Target, the KH-like domain of the GTPase Der from Thermodesulfovibrio yellowstonii: KRVSTSELNRLFSEKLKDVIMSSHGKELKFYYITQVNVAPPTFVVFVNDQSAVKQHHIKFIEKLLRETFHFKFSPINIKIKQRK

Starting design, a minibinder of 76 residues: SETFSIPADELRIMALALGLDPELAELFVKVVEENGGRITKRELLRIAKEYAGDDEEIIEVVEDIIDPLEVIQEYQ

Co-folded model of the target and the binder:
């Protein structure tokens, strides 16, 4: 199952723009998401600070993708990359 | 020179999400549209230089686009 980059980034803009998590006095910002593989579904997420991403952020993104795009029971791989 | 394969509408979304000037983003998009979904690193740098000259800030912004293109290329 492939999800368009447009739909992914619309979802991120709607649901993750307002998730402001102050870790060490800094906001965690999610810039961009795209799907790079379908089997298993694999998504690359670009952020401002990779070290600020915790497991609960990854689980939140996973849950959001499963619920929005109906990825029942399949493994979802989420790769975090820092904007240089 | 490294060649990136990316649909034009995906490049537009990426460039705007990463903060590239919309006018420069459209210049990149036009090259991708004209070349069947392909653009080279050399073309990206040439277009950026023509757009903004030798401005170091613009070169850094273009590198912000090249980095995710290289990352995504690894999965193709």
């Amino acid at each position: 199952k492939r999800v368009s980059t447009s739909e992914l980034n619309r979802l991120f803009s709607e649901k993750l723009k307002d998730v402001i998590m102050s870790s060490h006095g800094k906001e965690l910002k999610f810039y961009y998401i795209t799907q790079v593989n379908v089997a298993p579904p694999t998504f690359v997420v670009f952020v401002n600070d990779q070290s600020a991403v915790k497991q609960h952020h990854i689980k939140f993104i996973e849950k959001l993708l499963r619920e929005t795009f109906h990825f029942k029971f399949s493994p979802i791989n989420i790769k975090i990359k820092q904007r240089k | 020179s490294e060649t990136f394969s990316i649909p034009a509408d995906e490049l537009r979304i990426m460039a705007l999400a990463l903060g590239l000037d919309p006018e420069l983003a459209e210049l990149f998009v036009k090259v991708v549209e004209e070349n069947g979904g392909r653009i080279t690193k050399r073309e990206l740098l040439r277009i950026a230089k023509e757009y903004a000259g030798d401005d170091e800030e613009i070169i850094e912004v273009v590198e912000d686009i090249i980095d995710p293109l290289e990352v995504i290329q690894e999965y193709q």

The site spans the target's helical residues T5, S6 and N9, its strand residues Y31, Y32, T34, V36, V44, F46, K79 and K81, and its loop residues R83 and K84. The binder faces it with helices 1 and 4. All structures and binding effects here are computed, not measured. Each trial edits the binder and is compared with the working design, the best one up to that point.

## Trial 1: position 10

Does E10D leave the binder's affinity intact? Predicted affinity actually increases. In helix 1, E10 packs against target T5 and hydrogen-bonds to target Y32 and T34. The shorter aspartate gives up those bonds but both packs against T5 and hydrogen-bonds to it. It may simply place the same negative charge in a better spot. E10D joins the working design.

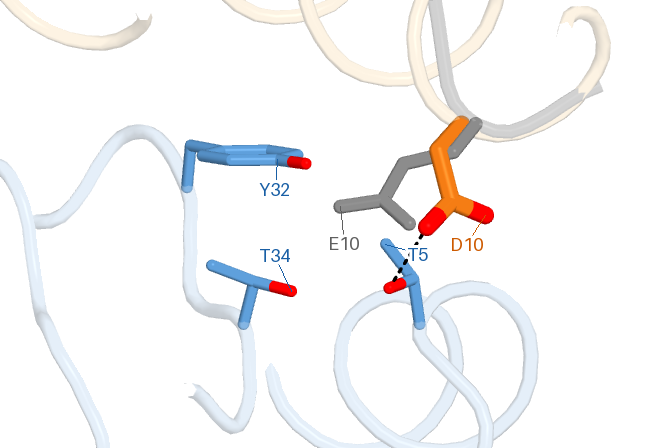
E10D near target T5, Y32 and T34, with the old side chain gray, the new one orange and target residues blue. Dashes in these pictures mark polar contacts in a single prediction; some don't hold up in repeat predictions, and the text doesn't count them.

## Trial 2: position 18

What does L18D do to target engagement? Engagement is predicted to weaken. L18, in helix 1, packs against target Y31 and R83 and makes a backbone hydrogen bond to R83. Aspartate still touches R83 and forms a salt bridge with it, but loses Y31 and the backbone bond. The ion pair apparently cannot replace the nonpolar packing, and L18 stays.

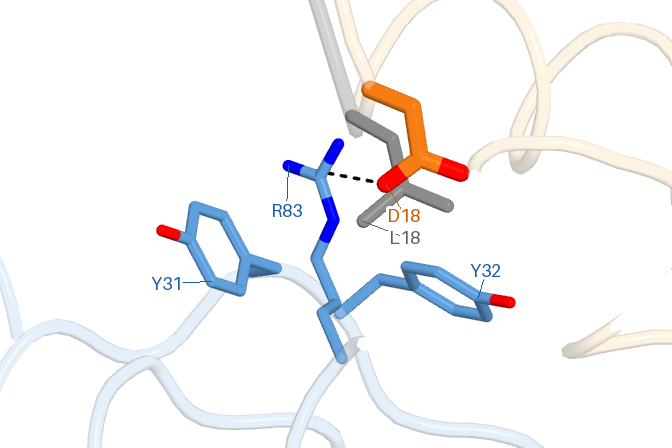
L18D with target Y31, Y32 and R83.

## Trial 3: position 75

With Y75E, would the binder hold onto the target more firmly? No, far less firmly, according to the prediction. Y75, in helix 4, lies against target V36 and V44. With glutamate, the complex cannot be modelled reliably, so its contacts are unknown. A charged group is likely a poor substitute for a broad ring over two valines. Y75 is retained.

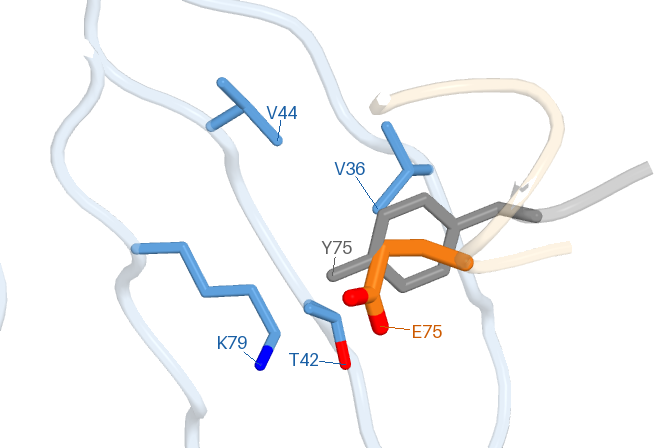
Y75E with target V36, T42, V44 and K79.

## Trial 4: position 67

Is affinity preserved after D67E? No, predicted affinity drops. D67, in helix 4, packs against target K84 and forms a salt bridge with it. Glutamate only grazes target Q82, R83 and K84, although binder D64 gains packing against R83. The charge is unchanged, so the extra methylene probably puts it out of position. The working design keeps D67.

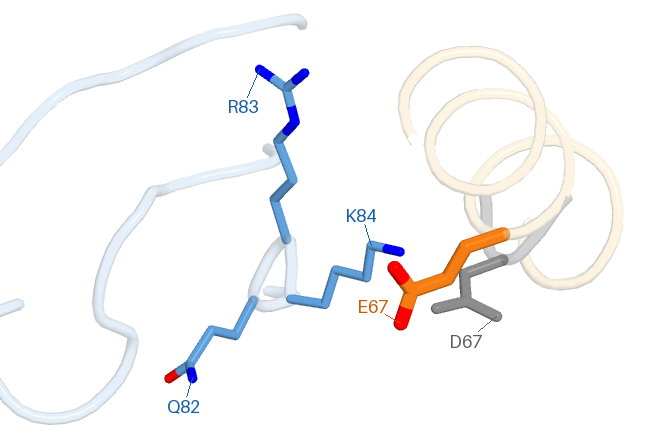
D67E with target Q82, R83 and K84.

## Trial 5: position 72

Predict the consequence of I72F for target engagement. Probably much weaker engagement. I72, in helix 4, rests on target T34 and V36, and the phenylalanine variant yields no dependable binding arrangement. Both side chains are hydrophobic, which suggests a problem of shape: a rigid ring may not fit where the compact, branched isoleucine does. The edit is dropped.

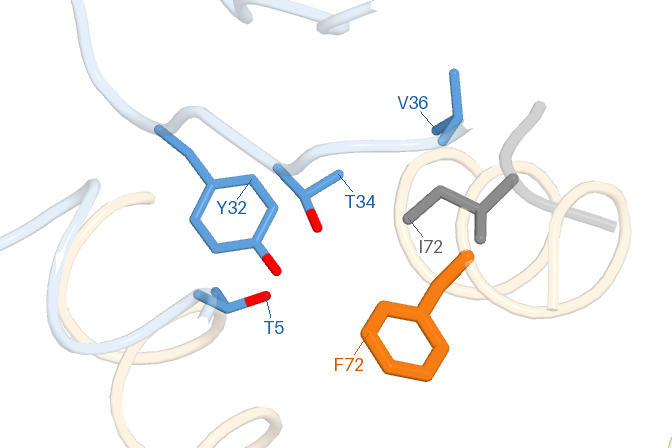
I72F with target T5, Y32, T34 and V36.

## Trial 6: position 38

Would R38T give the binder a firmer hold? No, the predicted hold is about as firm as before. Position 38 lies in the binder's strand 2, and neither arginine nor threonine makes lasting contact with the target. That probably explains why removing a positive charge here matters so little. R38 remains.

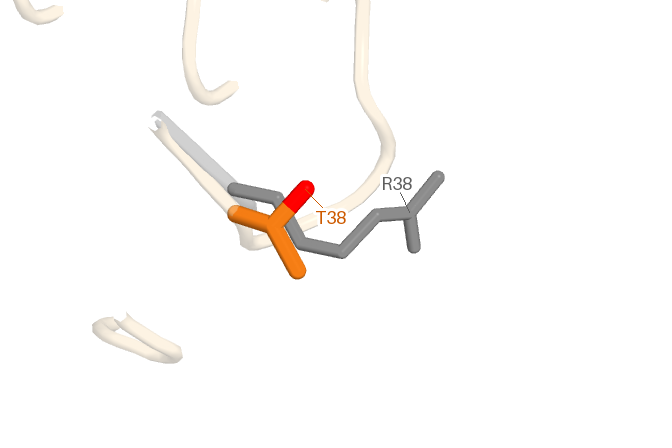
R38T, with no target residue near enough to be drawn.

## Trial 7: position 71

Does V71A leave affinity intact? No, computed affinity falls. V71, in helix 4, packs against target F46 and K81. Alanine keeps K81 but no longer reaches F46, while binder Y75 picks up target K79. Valine's methyl groups seem to supply useful cover for the aromatic ring, which the new contact does not make up for. V71 stays.

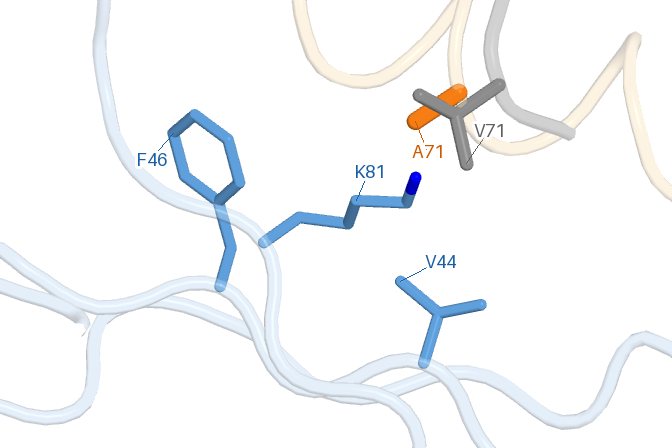
V71A with target V44, F46 and K81.

## Trial 8: position 72

How does I72R affect engagement? It probably weakens it. Arginine trades isoleucine's packing on target T34 and V36 for a hydrogen bond to T34. Binder Y75 gains target K79, but binder I13 loses target T5 and binder V71 loses target K81. Together with I72F, this suggests that the position prefers a side chain that is both nonpolar and compact. I72 is kept.

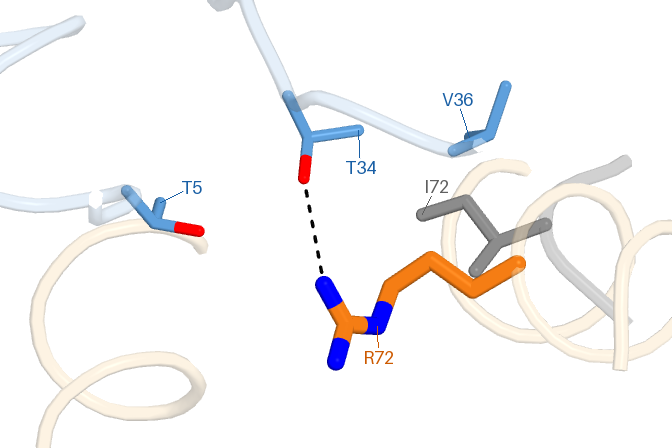
I72R with target T5, T34 and V36.

## Trial 9: position 13

Would the binder grip more firmly with I13A? No, less firmly in the prediction. From helix 1, I13 packs against target T5, S6, N9 and Y32, spanning the target's helix and a strand. Alanine merely brushes T5, S6 and Y32. Binder L18 also loses its packing on target R83, though binder Y75 gains target K79. Isoleucine's bulk likely fills space that a methyl group leaves empty, and I13 stays.

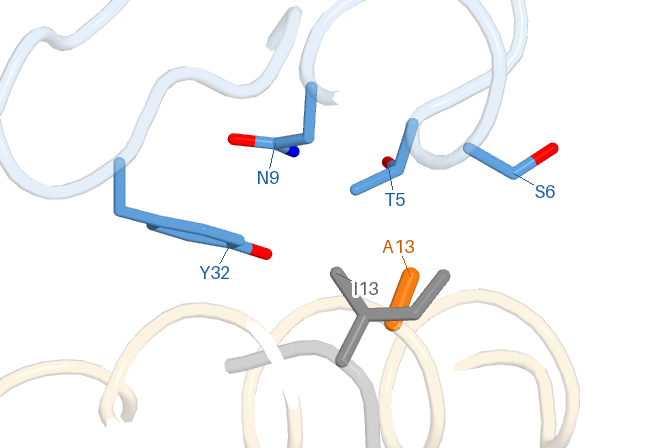
I13A with target T5, S6, N9 and Y32.

## Trial 10: position 63

Does affinity survive E63G? Yes, predicted affinity is essentially intact. E63, in helix 4, makes only glancing contact with target K84, and glycine makes no steady contact at all. The glutamate appears to contribute little despite the nearby positive charge. With no clear gain, the working design keeps E63.

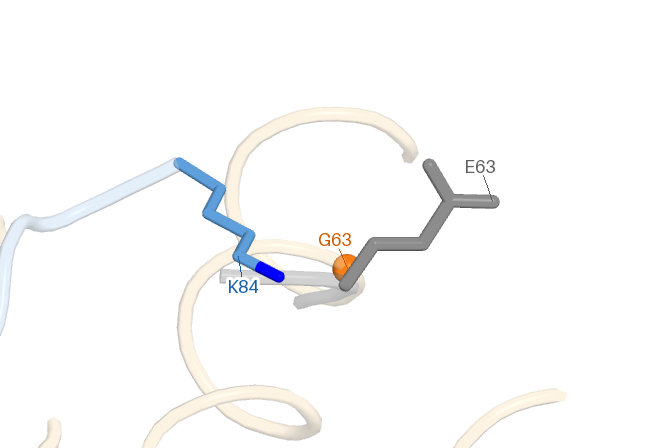
E63G with target K84.

## Trial 11: position 18

Predict the effect of L18A on engagement. Probably weaker engagement. Leucine supplies packing on target Y31 and R83, along with the backbone hydrogen bond to R83. The alanine variant has no reliably modelled placement, so the contacts it keeps are uncertain. Like L18D, it points to a need for nonpolar bulk here. The edit is not taken forward.

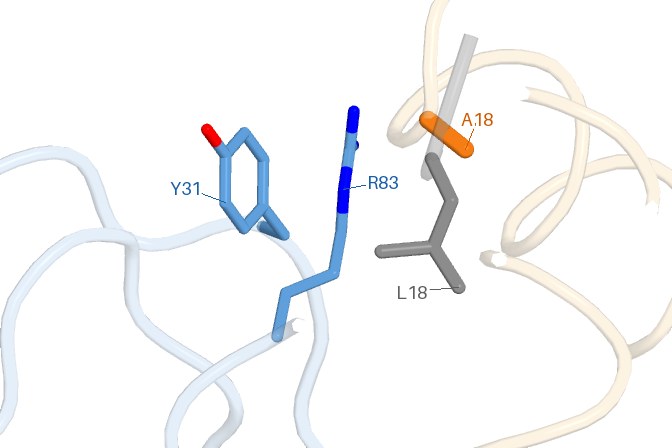
L18A with target Y31 and R83.

## Trial 12: position 14

With M14L, would the binder hold on more firmly? Yes, a firmer hold is predicted. Both side chains pack against target Y32 from helix 1. With leucine present, binder D10 gains a backbone hydrogen bond to Y32, and binder I72 gains packing on target F46. The branched, less flexible leucine may seat the binder more snugly. M14L enters the working design.

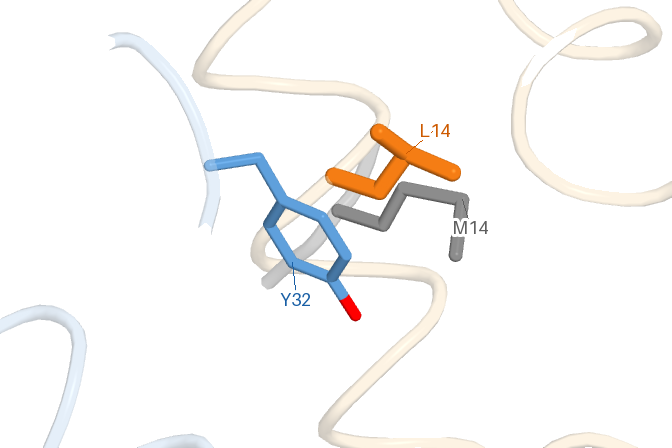
M14L with target Y32.

## Trial 13: position 10

Does D10N leave affinity intact? No, modelled affinity drops. Asparagine keeps aspartate's packing and hydrogen bond with target T5, as well as the backbone hydrogen bond to target Y32, so the contacts do not explain the result. A carboxylate may accept a stronger hydrogen bond than a neutral amide. Since glutamate also trails aspartate, both length and charge may count. D10 stays.

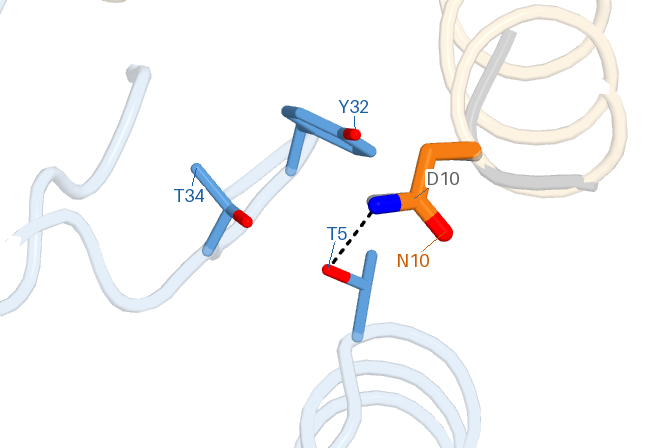
D10N with target T5, Y32 and T34.

## Trial 14: position 63

What follows from E63I for target engagement? Probably no real change. In the current working design, E63 has no persistent target contact, and isoleucine makes none either. Similar results for glutamate, glycine and isoleucine suggest that this part of helix 4 lies outside the effective interface. E63 remains.

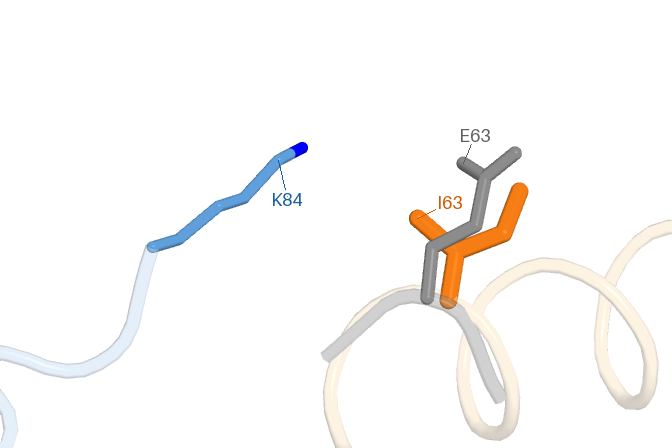
E63I with target K84.

## Trial 15: position 18

Would L18F make the binder hold more firmly? Yes, more firmly, by prediction. Phenylalanine preserves leucine's packing on target Y31 and R83 and the backbone bond to R83, and it also reaches target F46. A larger, flat side chain plausibly suits this aromatic patch, consistent with the poorer results for aspartate and alanine.

Elsewhere, binder A17 gains packing on target Y32, and binder D67 regains its salt bridge to target K84. The contacts gained with M14L disappear, as does the packing of binder Y75 on target V44. L18F is carried forward.

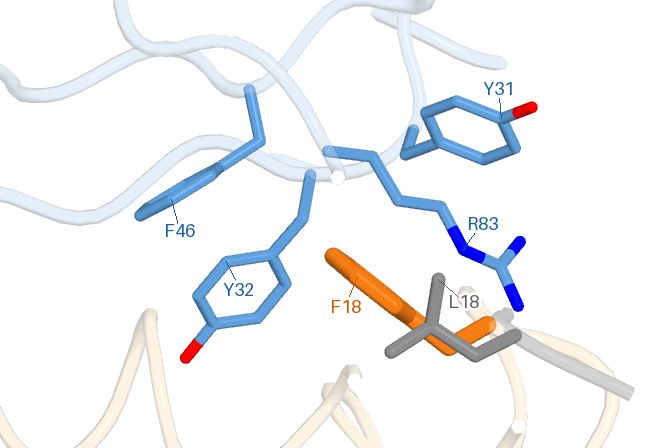
L18F with target Y31, Y32, F46 and R83.

## Trial 16: position 68

Is affinity preserved after P68A? Predicted affinity in fact rises. Proline and alanine both pack against target F46 from helix 4. With alanine, binder I72 recovers F46 and binder Y75 recovers target V44, while binder D67 loses its packing and salt bridge with target K84. Alanine is small and, unlike proline, can donate a backbone hydrogen bond, so it may let the helix settle better against the target's strands. P68A joins the working design.

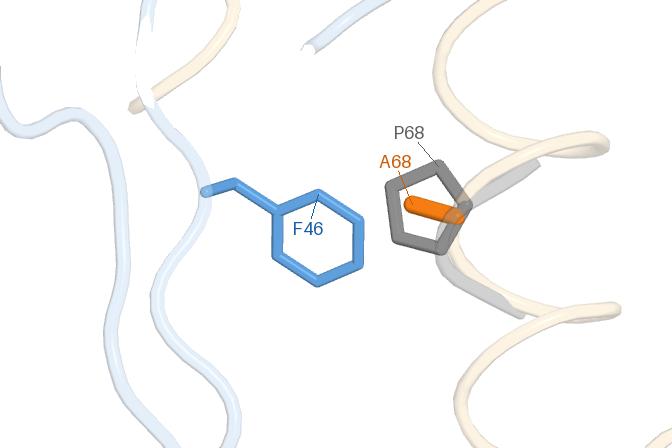
P68A with target F46.

## Trial 17: position 68

Predict the consequence of A68L for engagement. Probably far weaker engagement. Leucine still packs against target F46, but binder F18 loses both F46 and its backbone bond to target R83, and binder A17 loses target Y32. Leucine also favors helices, so size is the likelier problem: it may crowd F18 and displace helix 1. A68 stays.

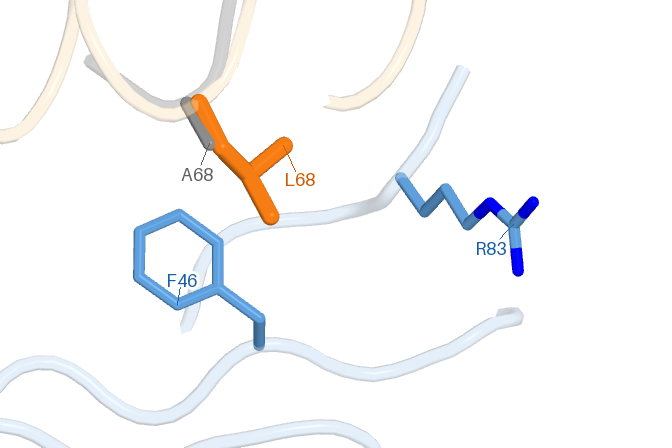
A68L with target F46 and R83.

## The resulting design

The best design overall carries E10D/M14L/L18F/P68A. It is predicted to bind far better than the starting design, and its interface is modelled with confidence.

Final sequence: SETFSIPADDLRILALAFGLDPELAELFVKVVEENGGRITKRELLRIAKEYAGDDEEIIEVVEDIIDALEVIQEYQ

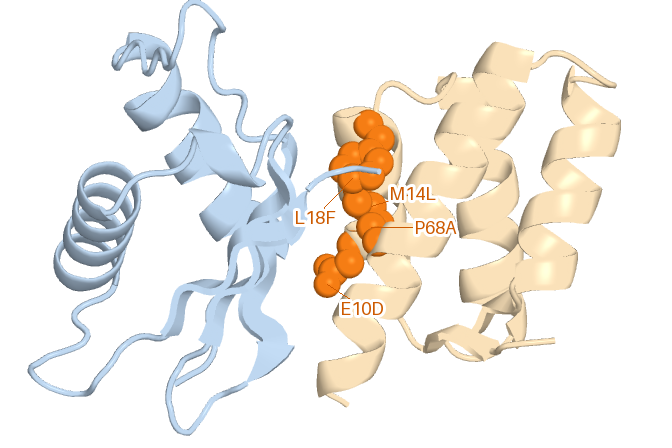
The whole final complex, with the target pale blue, the binder pale orange and the side chains that differ from the start shown as orange spheres.

## What this target wants

The predictions favor a largely nonpolar interface with closely matched side-chain sizes. On binder helix 1, they favor a short acidic residue at 10 to hydrogen-bond with target T5, and isoleucine at 13 to span target T5, S6, N9 and Y32. Leucine at 14 packs on target Y32, as does binder A17. Phenylalanine at 18 reaches target Y31, F46 and R83.

On binder helix 4, they favor alanine at 68 against target F46, valine at 71 against target F46 and K81, isoleucine at 72 against target T34 and F46, and tyrosine at 75 over target V36 and V44. Binder D64 forms a salt bridge with target R83, though no trial tests its value. Aspartate is preferred to glutamate at 67, even though the final design lacks its bridge to target K84. Binder positions 38 and 63 tolerate the edits tried.

The predictions argue against putting charge at binder positions 18, 72 or 75, even where it gains a salt bridge or hydrogen bond. They also disfavor trimming 13, 18 or 71 to alanine, replacing the acid at 10 with an amide, and adding bulk at 68 or 72.